# Nanobody variants against a gene transfer agent protein

The target is a gene transfer agent protein from Alphaproteobacteria.

Target sequence: MSVSRELQTAILNALVADAGVGALVGDRIYDGMPSNGQYPCITVGPTDSFNEDLACVDARTETVQLDVWSRDQGRMGPCKDICDAVKDALHLADITLTQHALIRIRTGGIRVFRDADGITAHGVVTVEADLEEING

Starting nanobody, numbered sequentially along the chain: QVQLVESGGGMVQPGGSLRLSCAASGFDFSYSFMSWVRRAPGKGPEWVSTIYPFAGPIDYADSVKGRFTISRDNAKNTLYLQMNSLKPEDTALYYCAKERGAGPNEFAYWGQGTQVTVSS

Folding the sequences together gives this model.
Amino acid sequence: MSVSRELQTAILNALVADAGVGALVGDRIYDGMPSNGQYPCITVGPTDSFNEDLACVDARTETVQLDVWSRDQGRMGPCKDICDAVKDALHLADITLTQHALIRIRTGGIRVFRDADGITAHGVVTVEADLEEING
Amino acid sequence: QVQLVESGGGMVQPGGSLRLSCAASGFDFSYSFMSWVRRAPGKGPEWVSTIYPFAGPIDYADSVKGRFTISRDNAKNTLYLQMNSLKPEDTALYYCAKERGAGPNEFAYWGQGTQVTVSS
């Protein structure tokens, strides 16, 4: 399993397990938006992978985009609350991977905006993880 | 992997119009904040416009508001810039830019640019 896919799964599981997130979205945390998805929800989305060329360390930076979706007549507050709960669940969280050591995980930024339909709020939460490969 | 290819530049007279295109590949285009950035002769890069993911909002630099229109076709992975009422000051090399990951204001990927020249 790729490090990007393992990290996405670990993030998904951490969000599913978090009581604060659950209070706001229930179990509506998806790996991509399903055709019958309900609001509010979180979708685990694209990744970027950047290798650091460090002489004695096999390190990489992974980013994962999380998208938060809510509908409350165009009000952005509920989406902001969910983004904050996601930040609290993941910021400096102690997440264990099988083939990589997590050096650090944090939220890199939160942006909340209203879609053109005027009723959907959309939040983008960037999660950044610095990783090192585990020997063995 | 990430590829951004700009096209549509050329020479026009003041008051003219051009439509720039940017073909994108190697990433999830619909999820990305996409921008146009320009570099005029002897000047540093100048941000022109950003279009938010999916059906999100649009931001413009004050110098182009009302004259330029950014748009995206998520089905064709293509970003556009319609430029109307062009001025000599708009002469520049225009770049299509993608943020690194989803982080704000980090243009980690950009194309080779397409030249726009506005002169009599």

All structures and binding outcomes here are computational predictions, and none has been measured.

## Trial 1

Binder Gly56, in CDR2, lightly brushes target Phe113 and Asp115. What does aspartate in place of Gly56 do?

Result: Predicted binding is greatly reduced, and the starting design remains the parent sequence. No reliable pose emerges. The site may lack room for a side chain, and target Asp115 could repel the added negative charge.

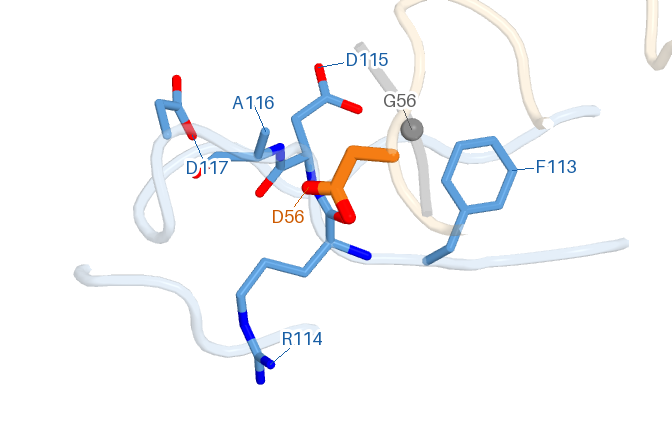
Aspartate (orange) in place of Gly56 (gray), overlaid on the parent pose beside target Phe113 and Asp115 (blue). Each close-up shows one of several predicted models, with close polar atoms joined by dashes; only those that persist from model to model count as bonds in the text.

## Trial 2

Binder Phe54 rests against target Trp69 and His122, and binder Tyr109 against target Phe50. How do isoleucine in place of Phe54 and threonine in place of Tyr109 fare?

Result: The variant ranks far lower and cannot be placed confidently on the target. Lost aromatic packing is a likely cause, though either mutation could be responsible.

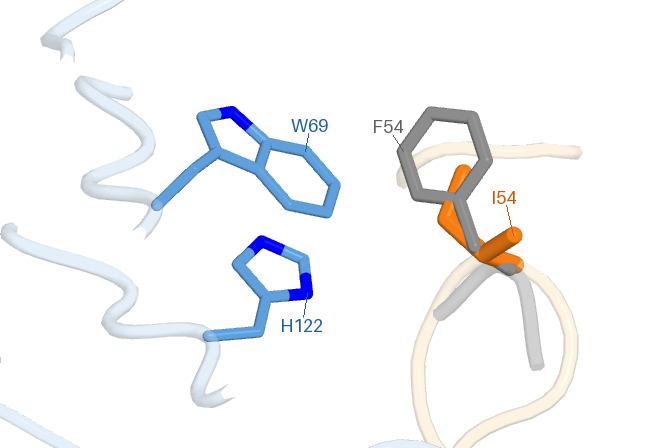
Isoleucine in place of Phe54, overlaid on the parent pose near target Trp69 and His122.

## Trial 3

In the binder's CDR3, Arg100 lies against target Phe50, while Asn105 has no lasting contact. What follows from leucine in place of Arg100 and glutamate in place of Asn105?

Result: The pair badly underperforms in silico, with no dependable pose. Both mutations make the loop more negative, which may be unfavorable near target Asp48.

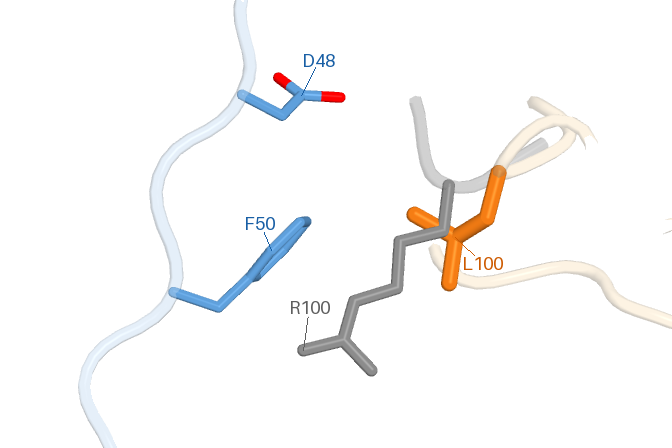
Leucine in place of Arg100, overlaid on the parent pose near target Asp48 and Phe50.

## Trial 4

Binder Asp28, in CDR1, touches target Pro46, while binder Ile58 makes no consistent contact. How does a variant with serine in place of Asp28 and alanine in place of Ile58 rank?

Result: It ranks higher and becomes the parent sequence. Ser28 still touches target Pro46 and Ala58 finds no steady partner, so the contacts do not explain the gain.

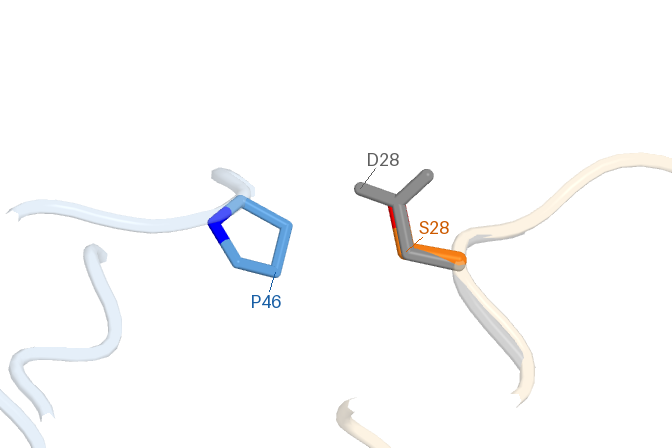
Serine in place of Asp28, beside target Pro46.

## Trial 5

Binder Tyr31 sits against target Pro46, Gln65 and Asp67, with its backbone hydrogen-bonded to Gln65. Binder Tyr109 now only grazes target Phe50. What happens with arginine in place of both Tyr31 and Tyr109?

Result: Predicted binding is reduced. Arg31 gains a salt bridge to target Asp67 and a hydrogen bond to the Gln65 backbone, but Arg109 has no steady contact. Binder Ser28, Phe33 and Pro104 each lose packing, which may outweigh the new polar bonds.

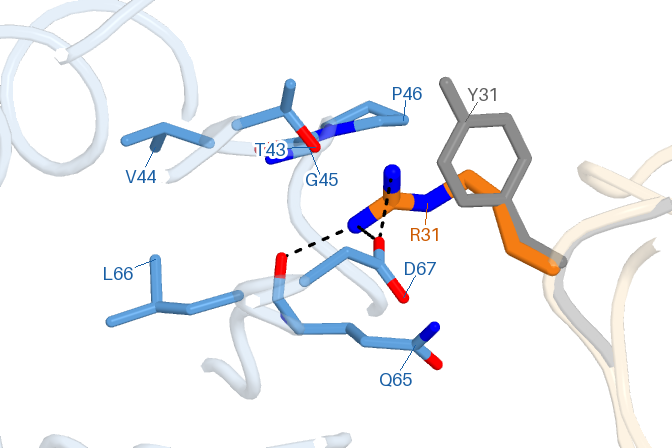
Arginine in place of Tyr31, near target Pro46, Gln65 and Asp67.

## Trial 6

Binder Lys98, in CDR3, forms a salt bridge with target Asp48. What is the effect of tyrosine in place of Lys98?

Result: The mutation is predicted to be strongly deleterious, and the pose becomes uncertain. A neutral ring cannot keep the salt bridge, and its bulk may also disturb the loop.

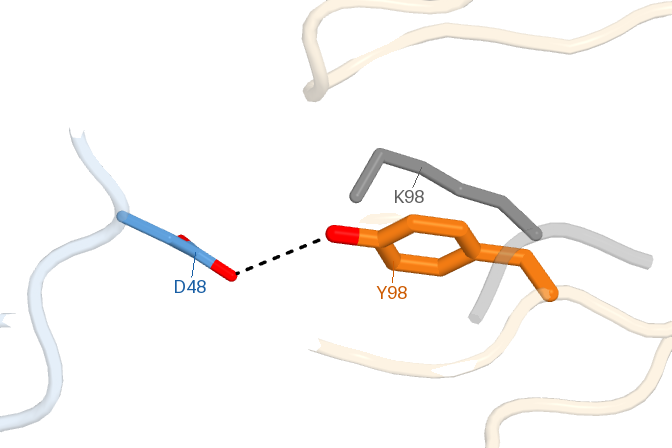
Tyrosine in place of Lys98, with target Asp48.

## Trial 7

Binder Ser28 touches target Pro46, and binder Ala102 skims target Gly108, Thr126 and Glu128. How do aspartate in place of Ser28 and glycine in place of Ala102 affect the ranking?

Result: The variant ranks about the same, so the parent sequence stays. Asp28 still meets target Pro46, Gly102 makes only faint contact, and binder Tyr31 loses its packing against target Gln65. Unless the mutations offset each other, neither matters much here, hinting that Ala58 contributes to the gain in trial 4.

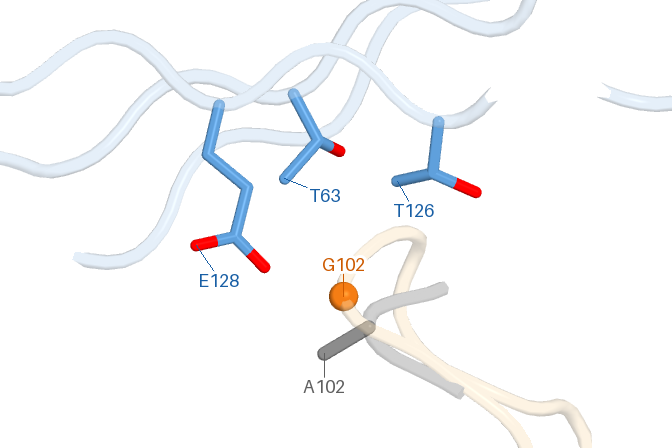
Glycine in place of Ala102, near target Thr63, Thr126 and Glu128.

## Trial 8

Binder Pro57, in CDR2, leans on target Phe113. How does leucine in place of Pro57 perform?

Result: It ranks far worse and yields no trustworthy pose. Leucine is also hydrophobic, so proline's compact ring or its restraint on the backbone is probably what counts.

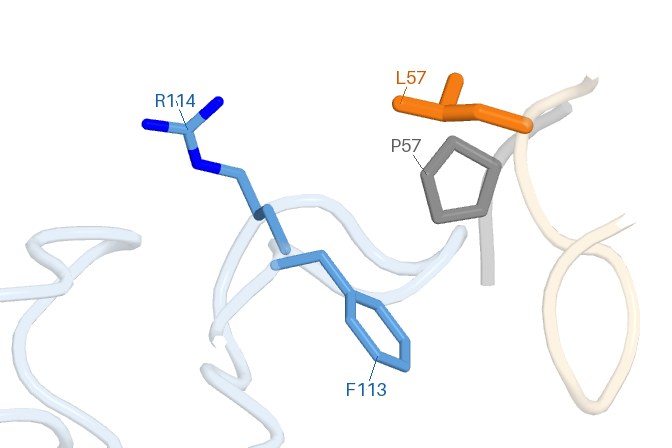
Leucine in place of Pro57, with target Phe113 and Arg114.

## Trial 9

Binder Phe54 contacts target Trp69 and His122, and binder Lys98 pairs with target Asp48. What comes of tyrosine in place of Phe54 and arginine in place of Lys98?

Result: This variant underperforms the parent sequence in silico. Arg98 preserves the salt bridge, while Tyr54 keeps target Trp69 but loses His122. The added hydroxyl may fit poorly, although its effect is not isolated.

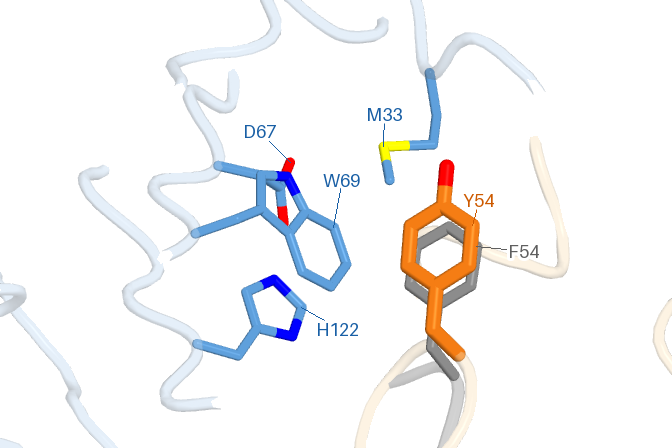
Tyrosine in place of Phe54, near target Asp67, Trp69 and His122.

## Trial 10

Binder Gly103, in CDR3, only grazes target Arg111. What does tyrosine in place of Gly103 do?

Result: Predicted binding is improved, and this variant becomes the parent sequence. Tyr103 lies across target Gly108, Gly109, Thr126 and Glu128 and hydrogen-bonds to Glu128. The target's glycines probably leave an open strand surface that suits a flat ring.

Binder Ala102 also settles against target Gly109 and Ile110, and binder Tyr52 gains a hydrogen bond to target Arg111, though binder Gly101 loses its backbone bond to target Thr126.

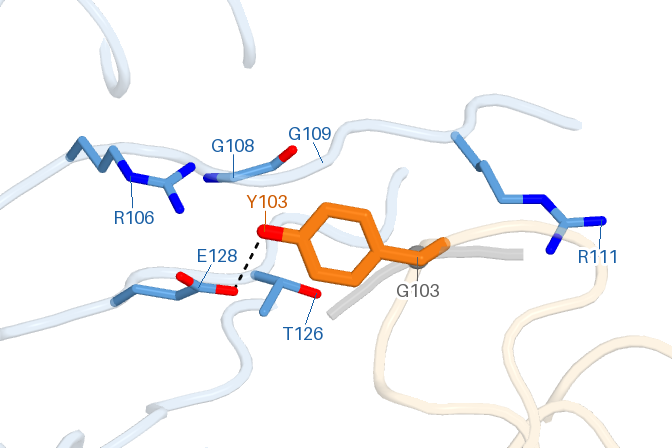
Tyrosine in place of Gly103, near target Gly108, Gly109, Thr126 and Glu128.

## Trial 11

Binder Tyr31 rests on target Pro46 and Gln65, while binder Gly101 just reaches target Thr126. How do arginine in place of Tyr31 and tyrosine in place of Gly101 fare?

Result: Together they rank far lower. Arg31 pairs with target Asp67, and Tyr101 meets target Asp48 and Thr63. However, binder Ser28 leaves target Pro46, binder Ala102 leaves target Gly109, and binder Tyr52 loses its hydrogen bond. The new side chains may shift an otherwise good fit.

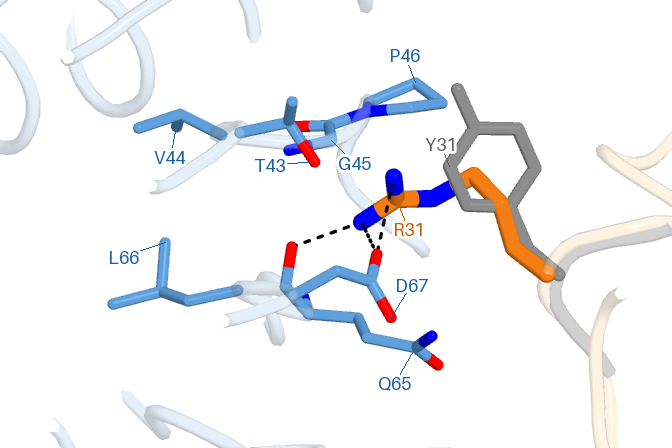
Arginine in place of Tyr31, near target Gly45, Pro46, Gln65 and Asp67.

## Trial 12

Binder Gly56 brushes target Phe113 and Asp115, and binder Gly101 brushes target Thr126. What happens with serine in place of Gly56 and proline in place of Gly101?

Result: The combination is predicted to be deleterious. Ser56 adds no contact, while Pro101 meets target Thr63 and binder Tyr103 reaches target Arg106. The binder loses the Lys98 salt bridge, the Tyr52 hydrogen bond and the backbone bond from Ala55 to target Ala116. One or both glycines may permit loop shapes that these bonds need.

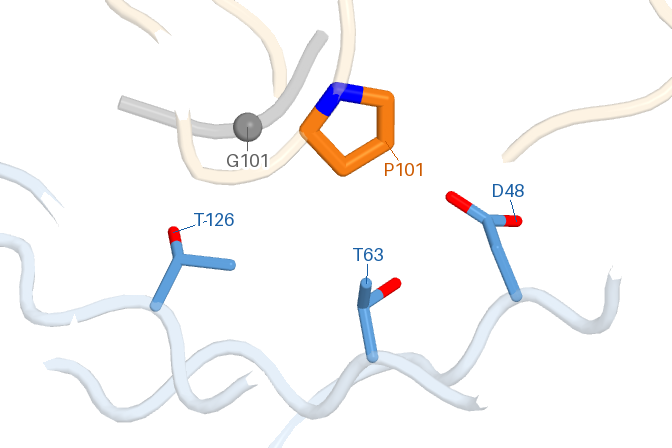
Proline in place of Gly101, near target Asp48, Thr63 and Thr126.

## Trial 13

Binder Pro57 sits against target Phe113. How does tryptophan in place of Pro57 rank?

Result: It ranks far worse. Trp57 leaves target Phe113 and only skims Arg114 and Ala116, while binder Tyr52 and Ala55 lose their hydrogen bonds. As with leucine, a larger residue seems unable to maintain the fit of CDR2.

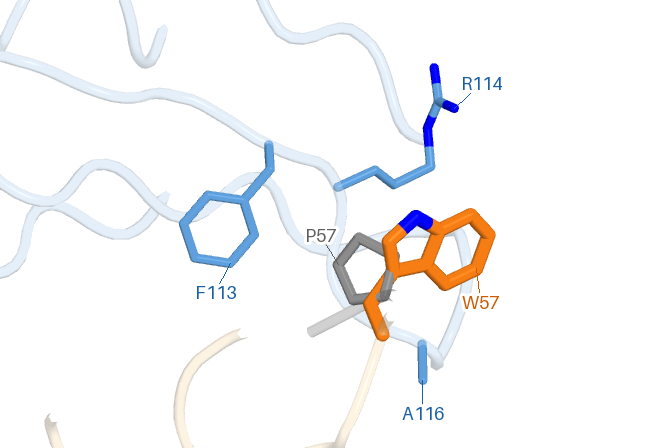
Tryptophan in place of Pro57, near target Phe113, Arg114 and Ala116.

## Trial 14

Binder Pro53 also touches target Phe113. What is the effect of leucine in place of Pro53?

Result: Predicted binding is sharply reduced. Leu53 keeps target Phe113 and adds His122 and Val124, but binder Ala55 loses its backbone bond and binder Tyr103 its packing against target Glu128. The extra bulk may push the loops out of position.

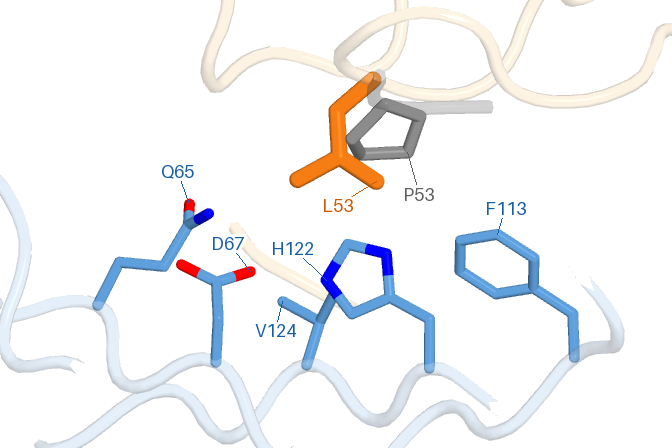
Leucine in place of Pro53, near target Phe113, His122 and Val124.

## Trial 15

Binder Ala102 nestles among target Gly109, Ile110, Arg111 and Val124, with a backbone hydrogen bond to Thr126. Binder Tyr103 covers target Gly108, Gly109, Thr126 and Glu128. What follows from glycine in place of both Ala102 and Tyr103?

Result: The variant ranks lower. Gly102 only grazes target Thr63 and Glu128, Gly103 has no lasting contact, and binder Tyr52 loses its hydrogen bond. Lost packing is the likely cause, consistent with trial 10.

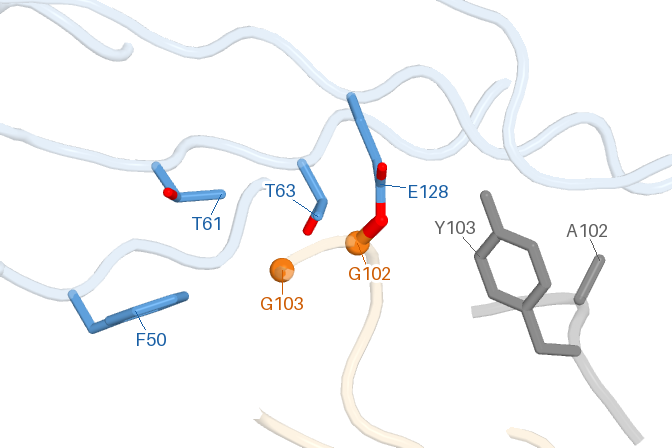
Glycine in place of Ala102 and Tyr103, with the parent overlaid on the new pose near target Thr63 and Glu128.

## Trial 16

Binder Phe54 lies against target Trp69 and His122. How does lysine in place of Phe54 perform?

Result: It underperforms in silico by a wide margin. Lys54 retains target Trp69 but loses His122, and binder Tyr31 no longer packs against target Gln65. Taken with the isoleucine and tyrosine variants, this suggests a preference for a nonpolar aromatic ring.

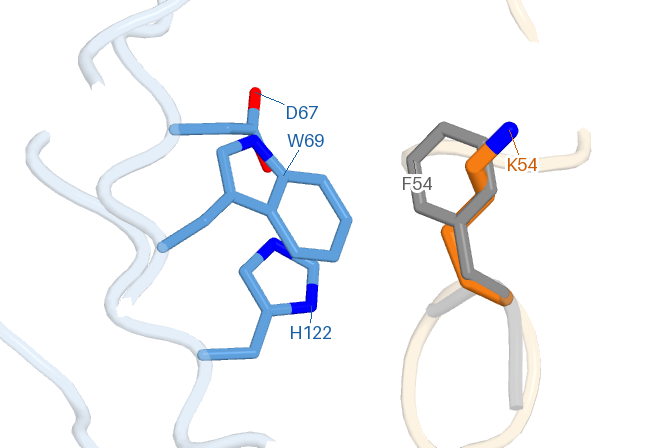
Lysine in place of Phe54, near target Asp67, Trp69 and His122.

## Trial 17

Binder Tyr31 contacts target Pro46 and Gln65, and binder Pro57 contacts target Phe113. What comes of arginine in place of Tyr31 and asparagine in place of Pro57?

Result: The pair is predicted to be strongly deleterious. Arg31 bridges to target Asp67 and Asn57 hydrogen-bonds to the backbone of target Arg114, but both positions lose their packing. Binder Ser28 leaves target Pro46, and binder Tyr52 and Ala55 lose their hydrogen bonds. Trials 8 and 13 suggest that removing the proline could explain much of the drop.

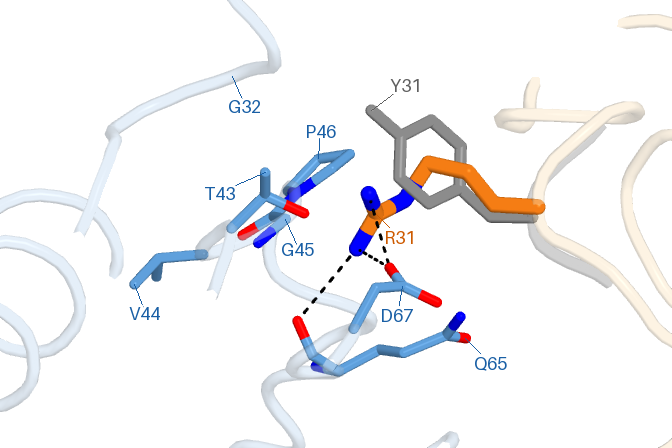
Arginine in place of Tyr31, with target Pro46, Gln65 and Asp67.

## Trial 18

Binder Ala102 fits against target Gly109, Ile110, Arg111 and Val124, and its backbone bonds to Thr126. What does valine in place of Ala102 do?

Result: Predicted binding is essentially unchanged, and the parent sequence stays. Val102 trades those contacts for a backbone bond to target Gly109 and packing against Glu128. Binder Gly101, Ala108 and Tyr109 gain contacts while Tyr31, Tyr52 and Tyr103 lose some, so the changes may roughly cancel.

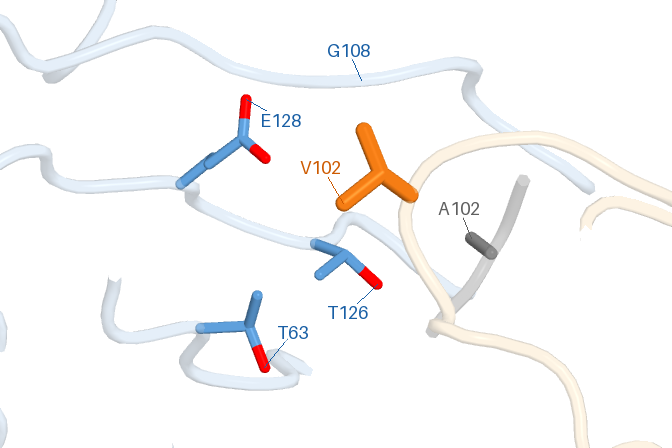
Valine in place of Ala102, with the parent overlaid on the new pose near target Gly108, Thr126 and Glu128.

## What this target wants from a binder

The best design comes from trial 10 and carries serine in place of Asp28, alanine in place of Ile58 and tyrosine in place of Gly103. It ranks far higher than the start, and its interface is predicted with moderate confidence.

Final sequence: QVQLVESGGGMVQPGGSLRLSCAASGFSFSYSFMSWVRRAPGKGPEWVSTIYPFAGPADYADSVKGRFTISRDNAKNTLYLQMNSLKPEDTALYYCAKERGAYPNEFAYWGQGTQVTVSS

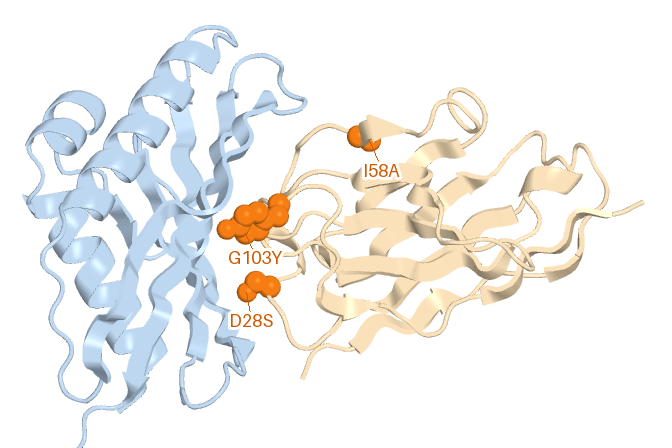
The final complex, with the target pale blue, the binder pale orange and the side chains that differ from the start as orange spheres.

In the binder's CDR2, the predictions favor prolines at 53 and 57 against target Phe113, phenylalanine at 54 against target Trp69 and His122, and glycine at 56.

In CDR3, they favor tyrosine at 103 over target Gly108 and Gly109, with alanine or valine at 102. The best design also pairs binder Lys98, Glu99 and Arg100 with target Asp48, Arg111 and Glu128, respectively. In CDR1, it keeps Tyr31 on target Pro46 and Gln65, and binder Phe33 on target Arg111, Phe113 and Val124. Binder Phe33 and Glu99 are never varied.

The predictions disfavor larger residues at binder positions 53 and 57, lysine at 54, aspartate at 56 and tyrosine at 98. Arginine at 31 and replacements for Gly101 also rank lower, though they appear only alongside other mutations. Added contacts tend not to help when they cost the binder its existing packing and hydrogen bonds.